# Reshaping a nanobody against PCI domain-containing protein 2

The target is PCI domain-containing protein 2, a vertebrate protein, and the sequence used here may cover just one domain. The site is a mostly helical surface where hydrophobic side chains lie among charged ones. The binder is a nanobody (VHH).

Target sequence: GSHMKDDYSTAQRVTYKYYVGRKAMFDSDFKQAEEYLSFAFEHCHRSSQKNKRMILIYLLPVKMLLGHMPTVELLKKYHLMQFAEVTRAVSEGNLLLLHEALAKHEAFFIRCGIFLILEKLKIITYRNLFKKVYLLLKTHQLSLDAFLVALKFMQVEDVDIDEVQCILANLIYMGHVKGYISHQHQKLVVSKQNPFPPLSTVC

Starting nanobody: EVQLVESGGGLVQPGGSLRLSCAASGGSSSLNLIGWFRQAPGKEREFVAAILTSNGDTAYADSVKGRFTISADNSKNTAYLQMNSLKPEDTAVYYCAKGLGSSSDDWGQGTLVTVSS

Here is the predicted structure of the unmutated complex.
């Protein structure tokens, strides 16, 4: 009957979701990108390792930006170990490692068209580092000097207090930090309730 | 591999001074970021001071600014906390930590400072 003319095959639906997912990613709609790319990955034929790998190349950056890090086992299974050091750097707040990991695999990431998307993880990495400082200092009025020391610990060069303020202002604007900068007292004043919201709730 | 050992604690009268030492032993790794923390009975551990030993940059808690000075001697792999104008509120066990203190191995055993008349 006529129903066969209107039905999309699973393969056609996977292909469609893959391309609309990539479009959403490049439009910075990461929540929508995750939804489409996850559908494509989950419904892609199990024996199509090559196709599942291609979907993951775009799904992984999207998931990392939403705070969901891949396991080493997943990366090994699909031969995507280029993401291993990136994942570790973001999770640890290690800006030096992130720079080195992106540089080491730059040709691969550029060839895939995801290098600029992965650079957005720098913001997430700053947020993770600054959350560690918050948890270590155990106060809601945080000296900007503490963030400067932490950044210099994680970077070899040329960060100053003005840059700390710019990074913090951006994190506040994006909703990654709930607080404000007191320029007069050179402090970050954070909310007493959940000042570093979960990454998935910010997008 | 690297062990941190604090020393220099003791009993001192209000207004007095003490100098704490945090020595690294058991390894050849340079200490890059060293912090001092303290914990009074029944209270949470709080930050006191930190130094980035590669360039001497420091950070201090408000409660100790102007009274405490952190420094380092890279030739001895040792950080110091000079504590002046001590108050009873400074009574605590003082710990040093390396890096961001993420592992229990990043912390020393502590040295007791008692400020009392």

All structures and binding outcomes here are computed predictions, not measurements. Residues are numbered sequentially along each chain, without an antibody numbering scheme. Each mutant is made from, and compared with, the template, meaning the best design so far.

## Mutant 1

Q: What happens when leucine 33 is swapped to valine in CDR1, and alanine 59 to phenylalanine in CDR2? Leu33 rests against the target's Val149 and Phe153, and Ala59 against its Asp145.

A: Predicted affinity is much lower, and the template stays. No reliable binding pose emerges. A shorter side chain at 33 may leave a gap and a ring at 59 may crowd the surface, but this mutant cannot separate the effects.

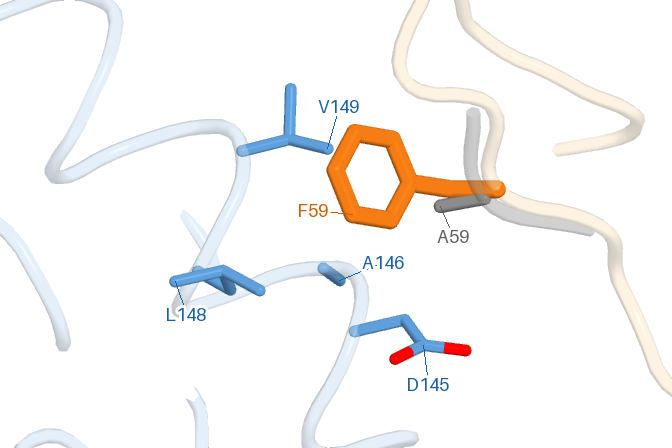
Alanine 59 to phenylalanine, overlaid on the template's pose, with the old side chain gray, the new one orange, and target Asp145, Ala146, Leu148 and Val149 blue. The close-ups each come from a single predicted structure, whose polar contacts are dashed; only those that persist from model to model count as bonds in the text.

## Mutant 2

Q: What about alanine 59 to aspartate with leucine 100 to glutamate? Ala59 touches target Asp145, while Leu100, in CDR3, touches target Lys132 and Phe153.

A: The pair is predicted to be very harmful and is dropped. The nanobody cannot be placed with confidence. Plausibly, Asp59 is repelled by target Asp145, or Glu100 is a poor partner for the target's Phe153 ring, or both.

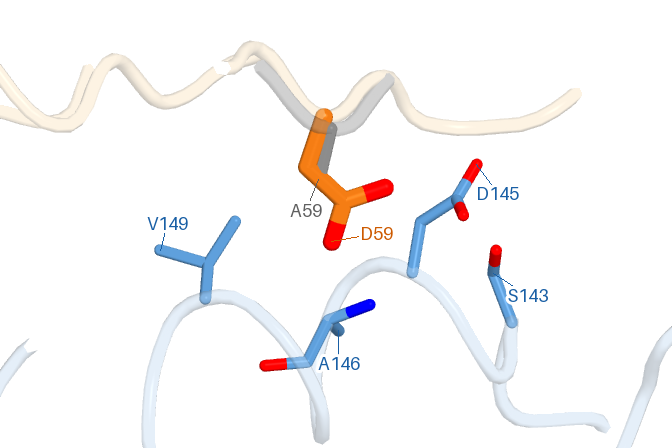
Alanine 59 to aspartate, overlaid on the template's pose, with target Ser143, Asp145, Ala146 and Val149.

## Mutant 3

Q: How does leucine 33 to methionine fare? The leucine lies against target Val149 and Phe153.

A: Predicted affinity is far lower, so Leu33 stays. The model finds no trustworthy pose. Methionine is also hydrophobic and similar in size, which suggests that leucine's branched shape matters here.

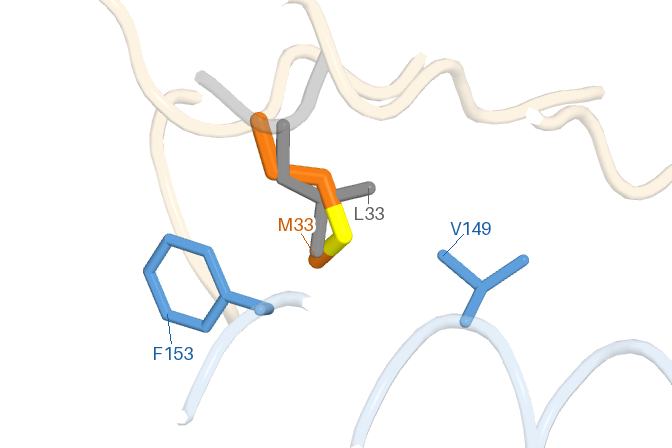
Leucine 33 to methionine, with target Val149 and Phe153.

## Mutant 4

Q: What follows from swapping aspartate 57 to methionine and leucine 100 to phenylalanine? Asp57, in CDR2, forms a salt bridge with target Lys152, and Leu100 meets target Lys132 and Phe153.

A: Together the swaps are predicted to be helpful, and this mutant becomes the template. Met57 trades the salt bridge for packing against target Leu148, Val149 and Lys152. Phe100 keeps leucine's partners and also reaches target Leu129, Ala150 and Met154. Burying more hydrophobic surface probably explains the gain, though neither swap can be credited from this mutant alone.

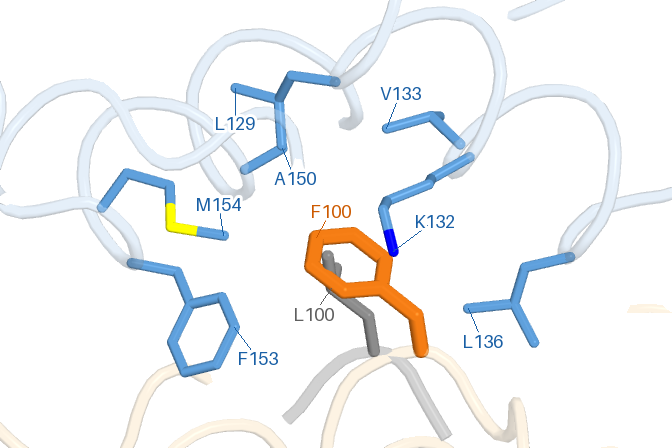
Leucine 100 to phenylalanine, with target residues including Leu129, Lys132, Ala150, Phe153 and Met154.

## Mutant 5

Q: What does alanine 59 to leucine do? Alanine's methyl group touches target Asp145.

A: Predicted affinity is higher, and Leu59 joins Met57 and Phe100 in the template. The leucine still touches target Asp145 and extends to Ala146 and Val149, likely filling space that alanine leaves open. Elsewhere, Phe100 loses its contact with target Met154.

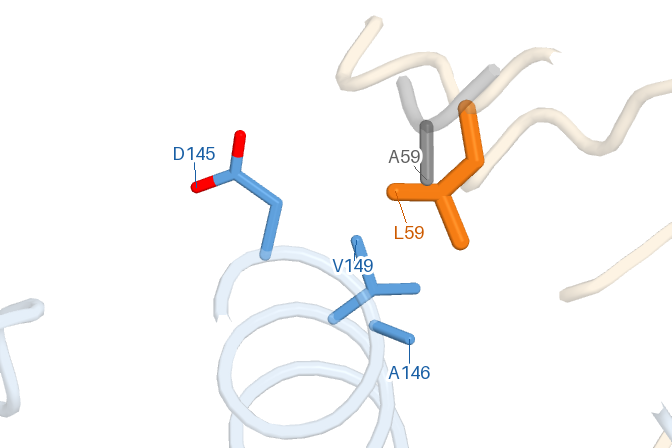
Alanine 59 to leucine, with target Asp145, Ala146 and Val149.

## Mutant 6

Q: How do leucine 52 to valine and leucine 59 to glycine work together? Leu52, in CDR2, leans on target Lys152 and Phe153, and Leu59 on target Asp145, Ala146 and Val149.

A: This combination is predicted to be strongly harmful and is not kept. No dependable pose is found. Both swaps remove hydrophobic bulk, and glycine may also loosen the backbone, so either could be responsible.

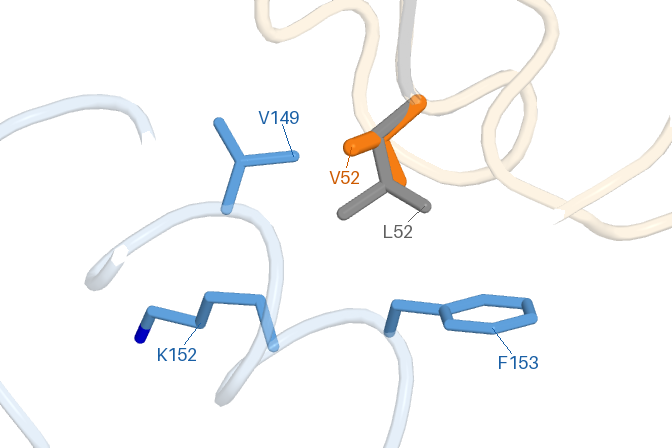
Leucine 52 to valine, overlaid on the template's pose, with target Val149, Lys152 and Phe153.

## Mutant 7

Q: What is the effect of methionine 57 to arginine? In the current template, Met57 lies along target Leu148 and Val149.

A: The mutant has much lower predicted affinity, and Met57 remains. Its placement on the target is too uncertain to read contacts from. One possible cause is repulsion between the arginine and nearby target Lys152.

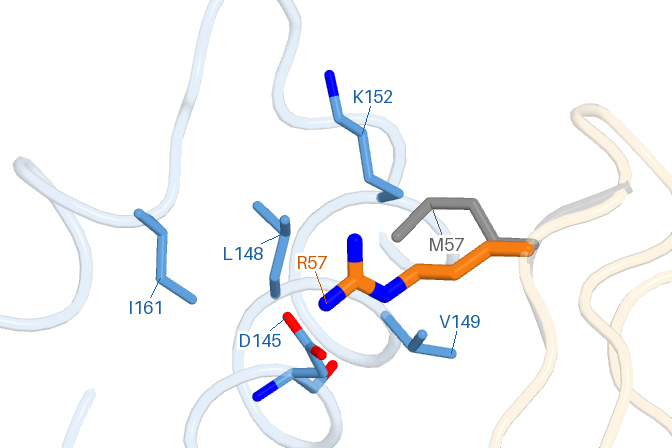
Methionine 57 to arginine, overlaid on the template's pose, with target Asp145, Leu148, Val149, Lys152 and Ile161.

## Mutant 8

Q: What does leucine 33 to valine do by itself? In this template, Leu33's partner is target Phe153.

A: The swap is predicted to be very harmful, leaving the template unchanged. No convincing complex forms in the model. Valine is shorter and branches closer to the backbone, so it may not reproduce leucine's fit. This swap could have been enough to cause the loss in mutant 1.

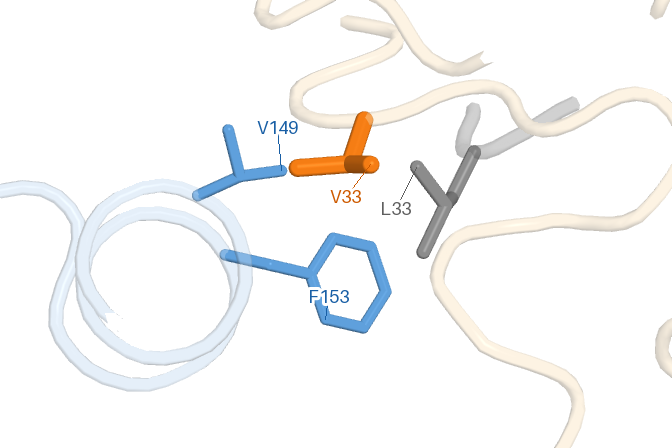
Leucine 33 to valine, with target Val149 and Phe153.

## Mutant 9

Q: What about methionine 57 to aspartate, which restores the starting residue? Met57 touches target Leu148 and Val149.

A: The reversal is predicted to be harmless but brings no gain, so the template keeps Met57. Asp57 regains the salt bridge with target Lys152, which seems to be worth about as much as methionine's packing. That points to Phe100 as the likelier source of the gain in mutant 4, although position 59 has changed since then.

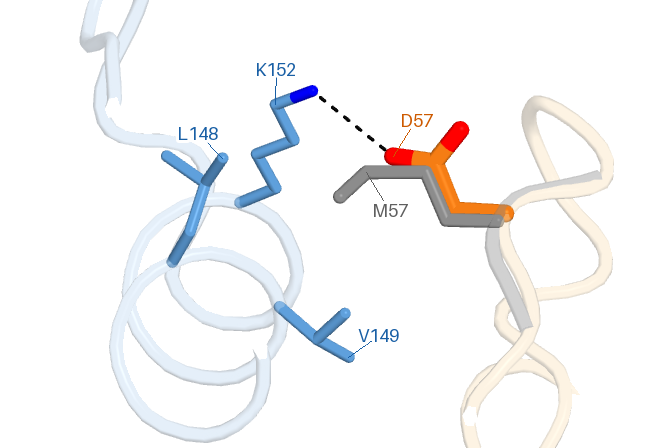
Methionine 57 to aspartate, with target Leu148, Val149 and Lys152.

## Mutant 10

Q: How does the design respond to swapping phenylalanine 100 to tryptophan? Phe100 sits among target Leu129, Lys132, Ala150 and Phe153.

A: Predicted affinity is about the same, and Phe100 stays. Trp100 holds the same partners and adds target Val133. The patch apparently has room for a larger ring, but an added contact need not mean an advantage.

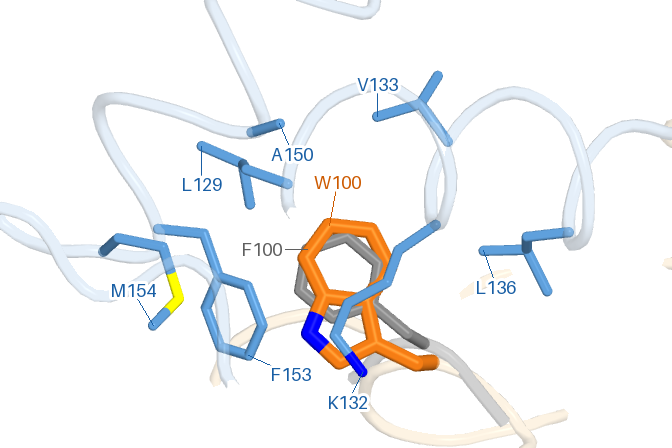
Phenylalanine 100 to tryptophan, with target residues including Leu129, Lys132, Val133, Ala150 and Phe153.

## Mutant 11

Q: What comes of leucine 59 to tyrosine? Leu59 contacts target Asp145, Ala146 and Val149.

A: The swap is predicted to be harmful and is set aside. Tyr59 touches target Asp145 and Ala146 but loses Val149. A flat, rigid ring probably follows this surface less closely than leucine does.

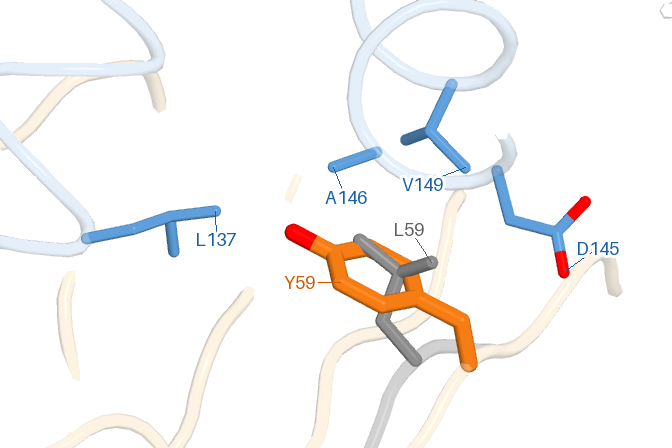
Leucine 59 to tyrosine, with target Leu137, Asp145, Ala146 and Val149.

## Mutant 12

Q: What about leucine 59 to phenylalanine, replacing the same contacts with target Asp145, Ala146 and Val149?

A: Predicted affinity is far lower, and Leu59 is retained. The pose is unreliable. Hydrophobic character alone seems insufficient here, though the contacts do not explain why phenylalanine fares worse than tyrosine.

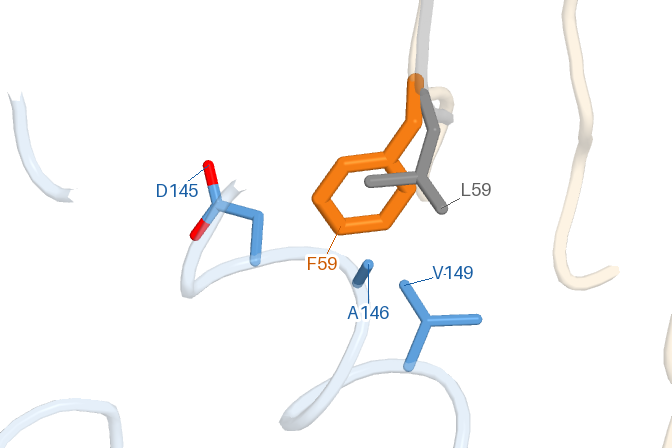
Leucine 59 to phenylalanine, overlaid on the template's pose, with target Asp145, Ala146 and Val149.

## Mutant 13

Q: What happens on swapping leucine 33 to isoleucine? Leu33 rests on target Phe153.

A: This is predicted to be very harmful, so the template stands. The model cannot settle on a pose. Because the two residues are isomers, the loss likely comes from shape: isoleucine, like valine, branches next to the backbone.

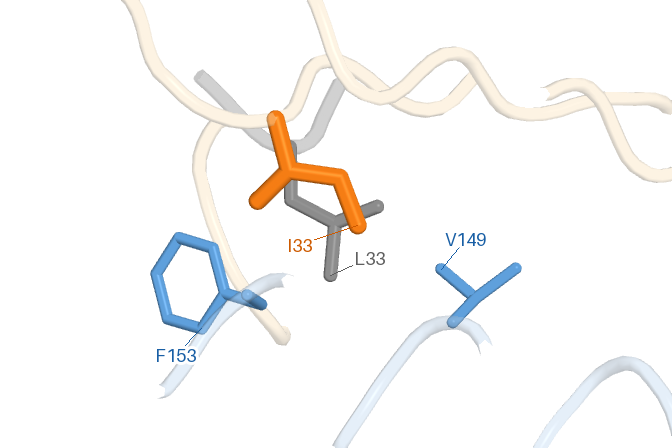
Leucine 33 to isoleucine, with target Val149 and Phe153.

## Mutant 14

Q: How does leucine 59 to histidine turn out? The leucine spans target Asp145, Ala146 and Val149.

A: With histidine, predicted affinity is much lower, and the swap is discarded. His59 retains only target Ala146. A polar ring appears to supply neither the shape nor the hydrophobic surface that leucine offers.

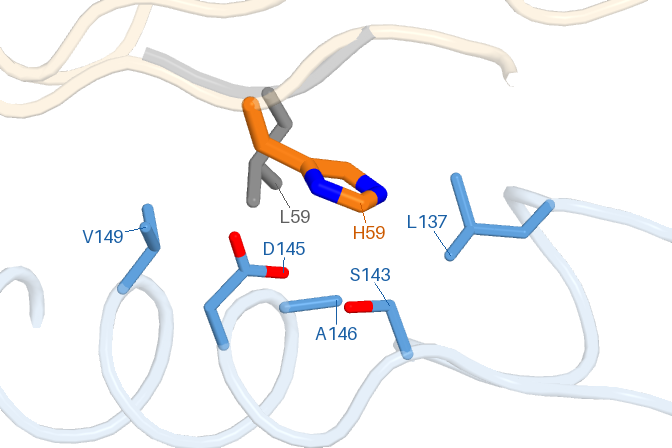
Leucine 59 to histidine, with target Leu137, Ser143, Asp145, Ala146 and Val149.

## Mutant 15

Q: What results from leucine 33 to proline? Leu33 lies against the ring of target Phe153.

A: Proline is predicted to be strongly harmful and is not carried forward. The nanobody shifts on the target, with Pro33 touching target Lys152 and Phe153. Met57 picks up target Asp145, Phe100 adds target Val133 and Leu136, and the binder's Arg45 moves away from target Lys138. However, the binder's Asn32 and Leu52 both lose target Phe153. Proline may distort CDR1 and undo the packing around that ring, at a cost the new contacts do not repay.

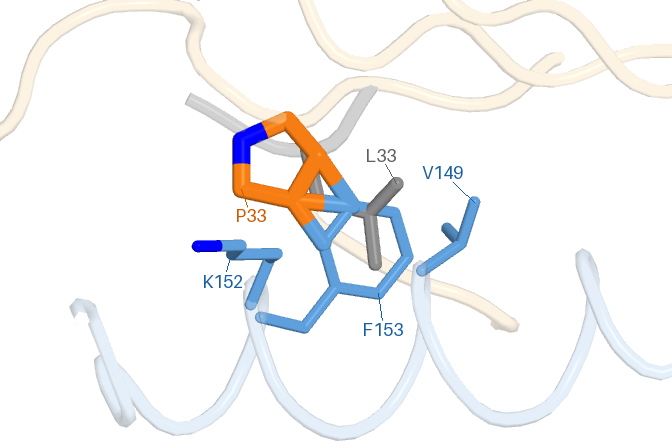
Leucine 33 to proline, with the template overlaid on the mutant's pose, beside target Val149, Lys152 and Phe153.

## The resulting design

The best design overall is mutant 5, which carries aspartate 57 to methionine, alanine 59 to leucine and leucine 100 to phenylalanine. Its predicted affinity is much higher than the starting nanobody's, and its interface is modelled with confidence.

Final sequence: EVQLVESGGGLVQPGGSLRLSCAASGGSSSLNLIGWFRQAPGKEREFVAAILTSNGMTLYADSVKGRFTISADNSKNTAYLQMNSLKPEDTAVYYCAKGFGSSSDDWGQGTLVTVSS

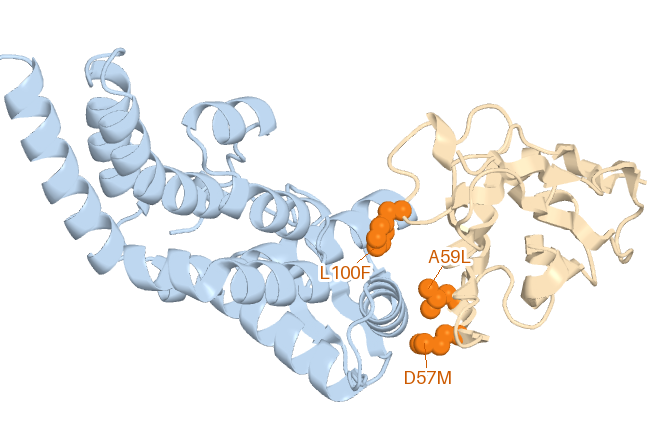
The whole final complex, with the target pale blue, the binder pale orange, and side chains that differ from the start as orange spheres.

## What this target wants from a binder

The predictions favor closely fitted hydrophobic side chains around the target's Val149 and Phe153. At binder position 33 they favor leucine, since valine, isoleucine, methionine and proline all do far worse. At 59, leucine does best, reaching target Val149. At 100, an aromatic ring appears to suit the patch around target Leu129 and Phe153, with phenylalanine and tryptophan about equal. Position 57 accepts either methionine for packing or aspartate for a salt bridge with target Lys152.

The binder's Asn32 and Leu52 also flank target Phe153. In the framework, Phe37 and Trp107 meet target Leu136, Phe47 meets target Leu137, and Asp62 pairs with target Lys187. None of these is swapped alone, so their individual importance is unknown.

The predictions argue against replacing Leu33, placing a ring at 59, or putting arginine at 57. Acidic residues at 59 and 100, and smaller ones at 52 and 59, are also disfavored, though that evidence comes only from paired swaps.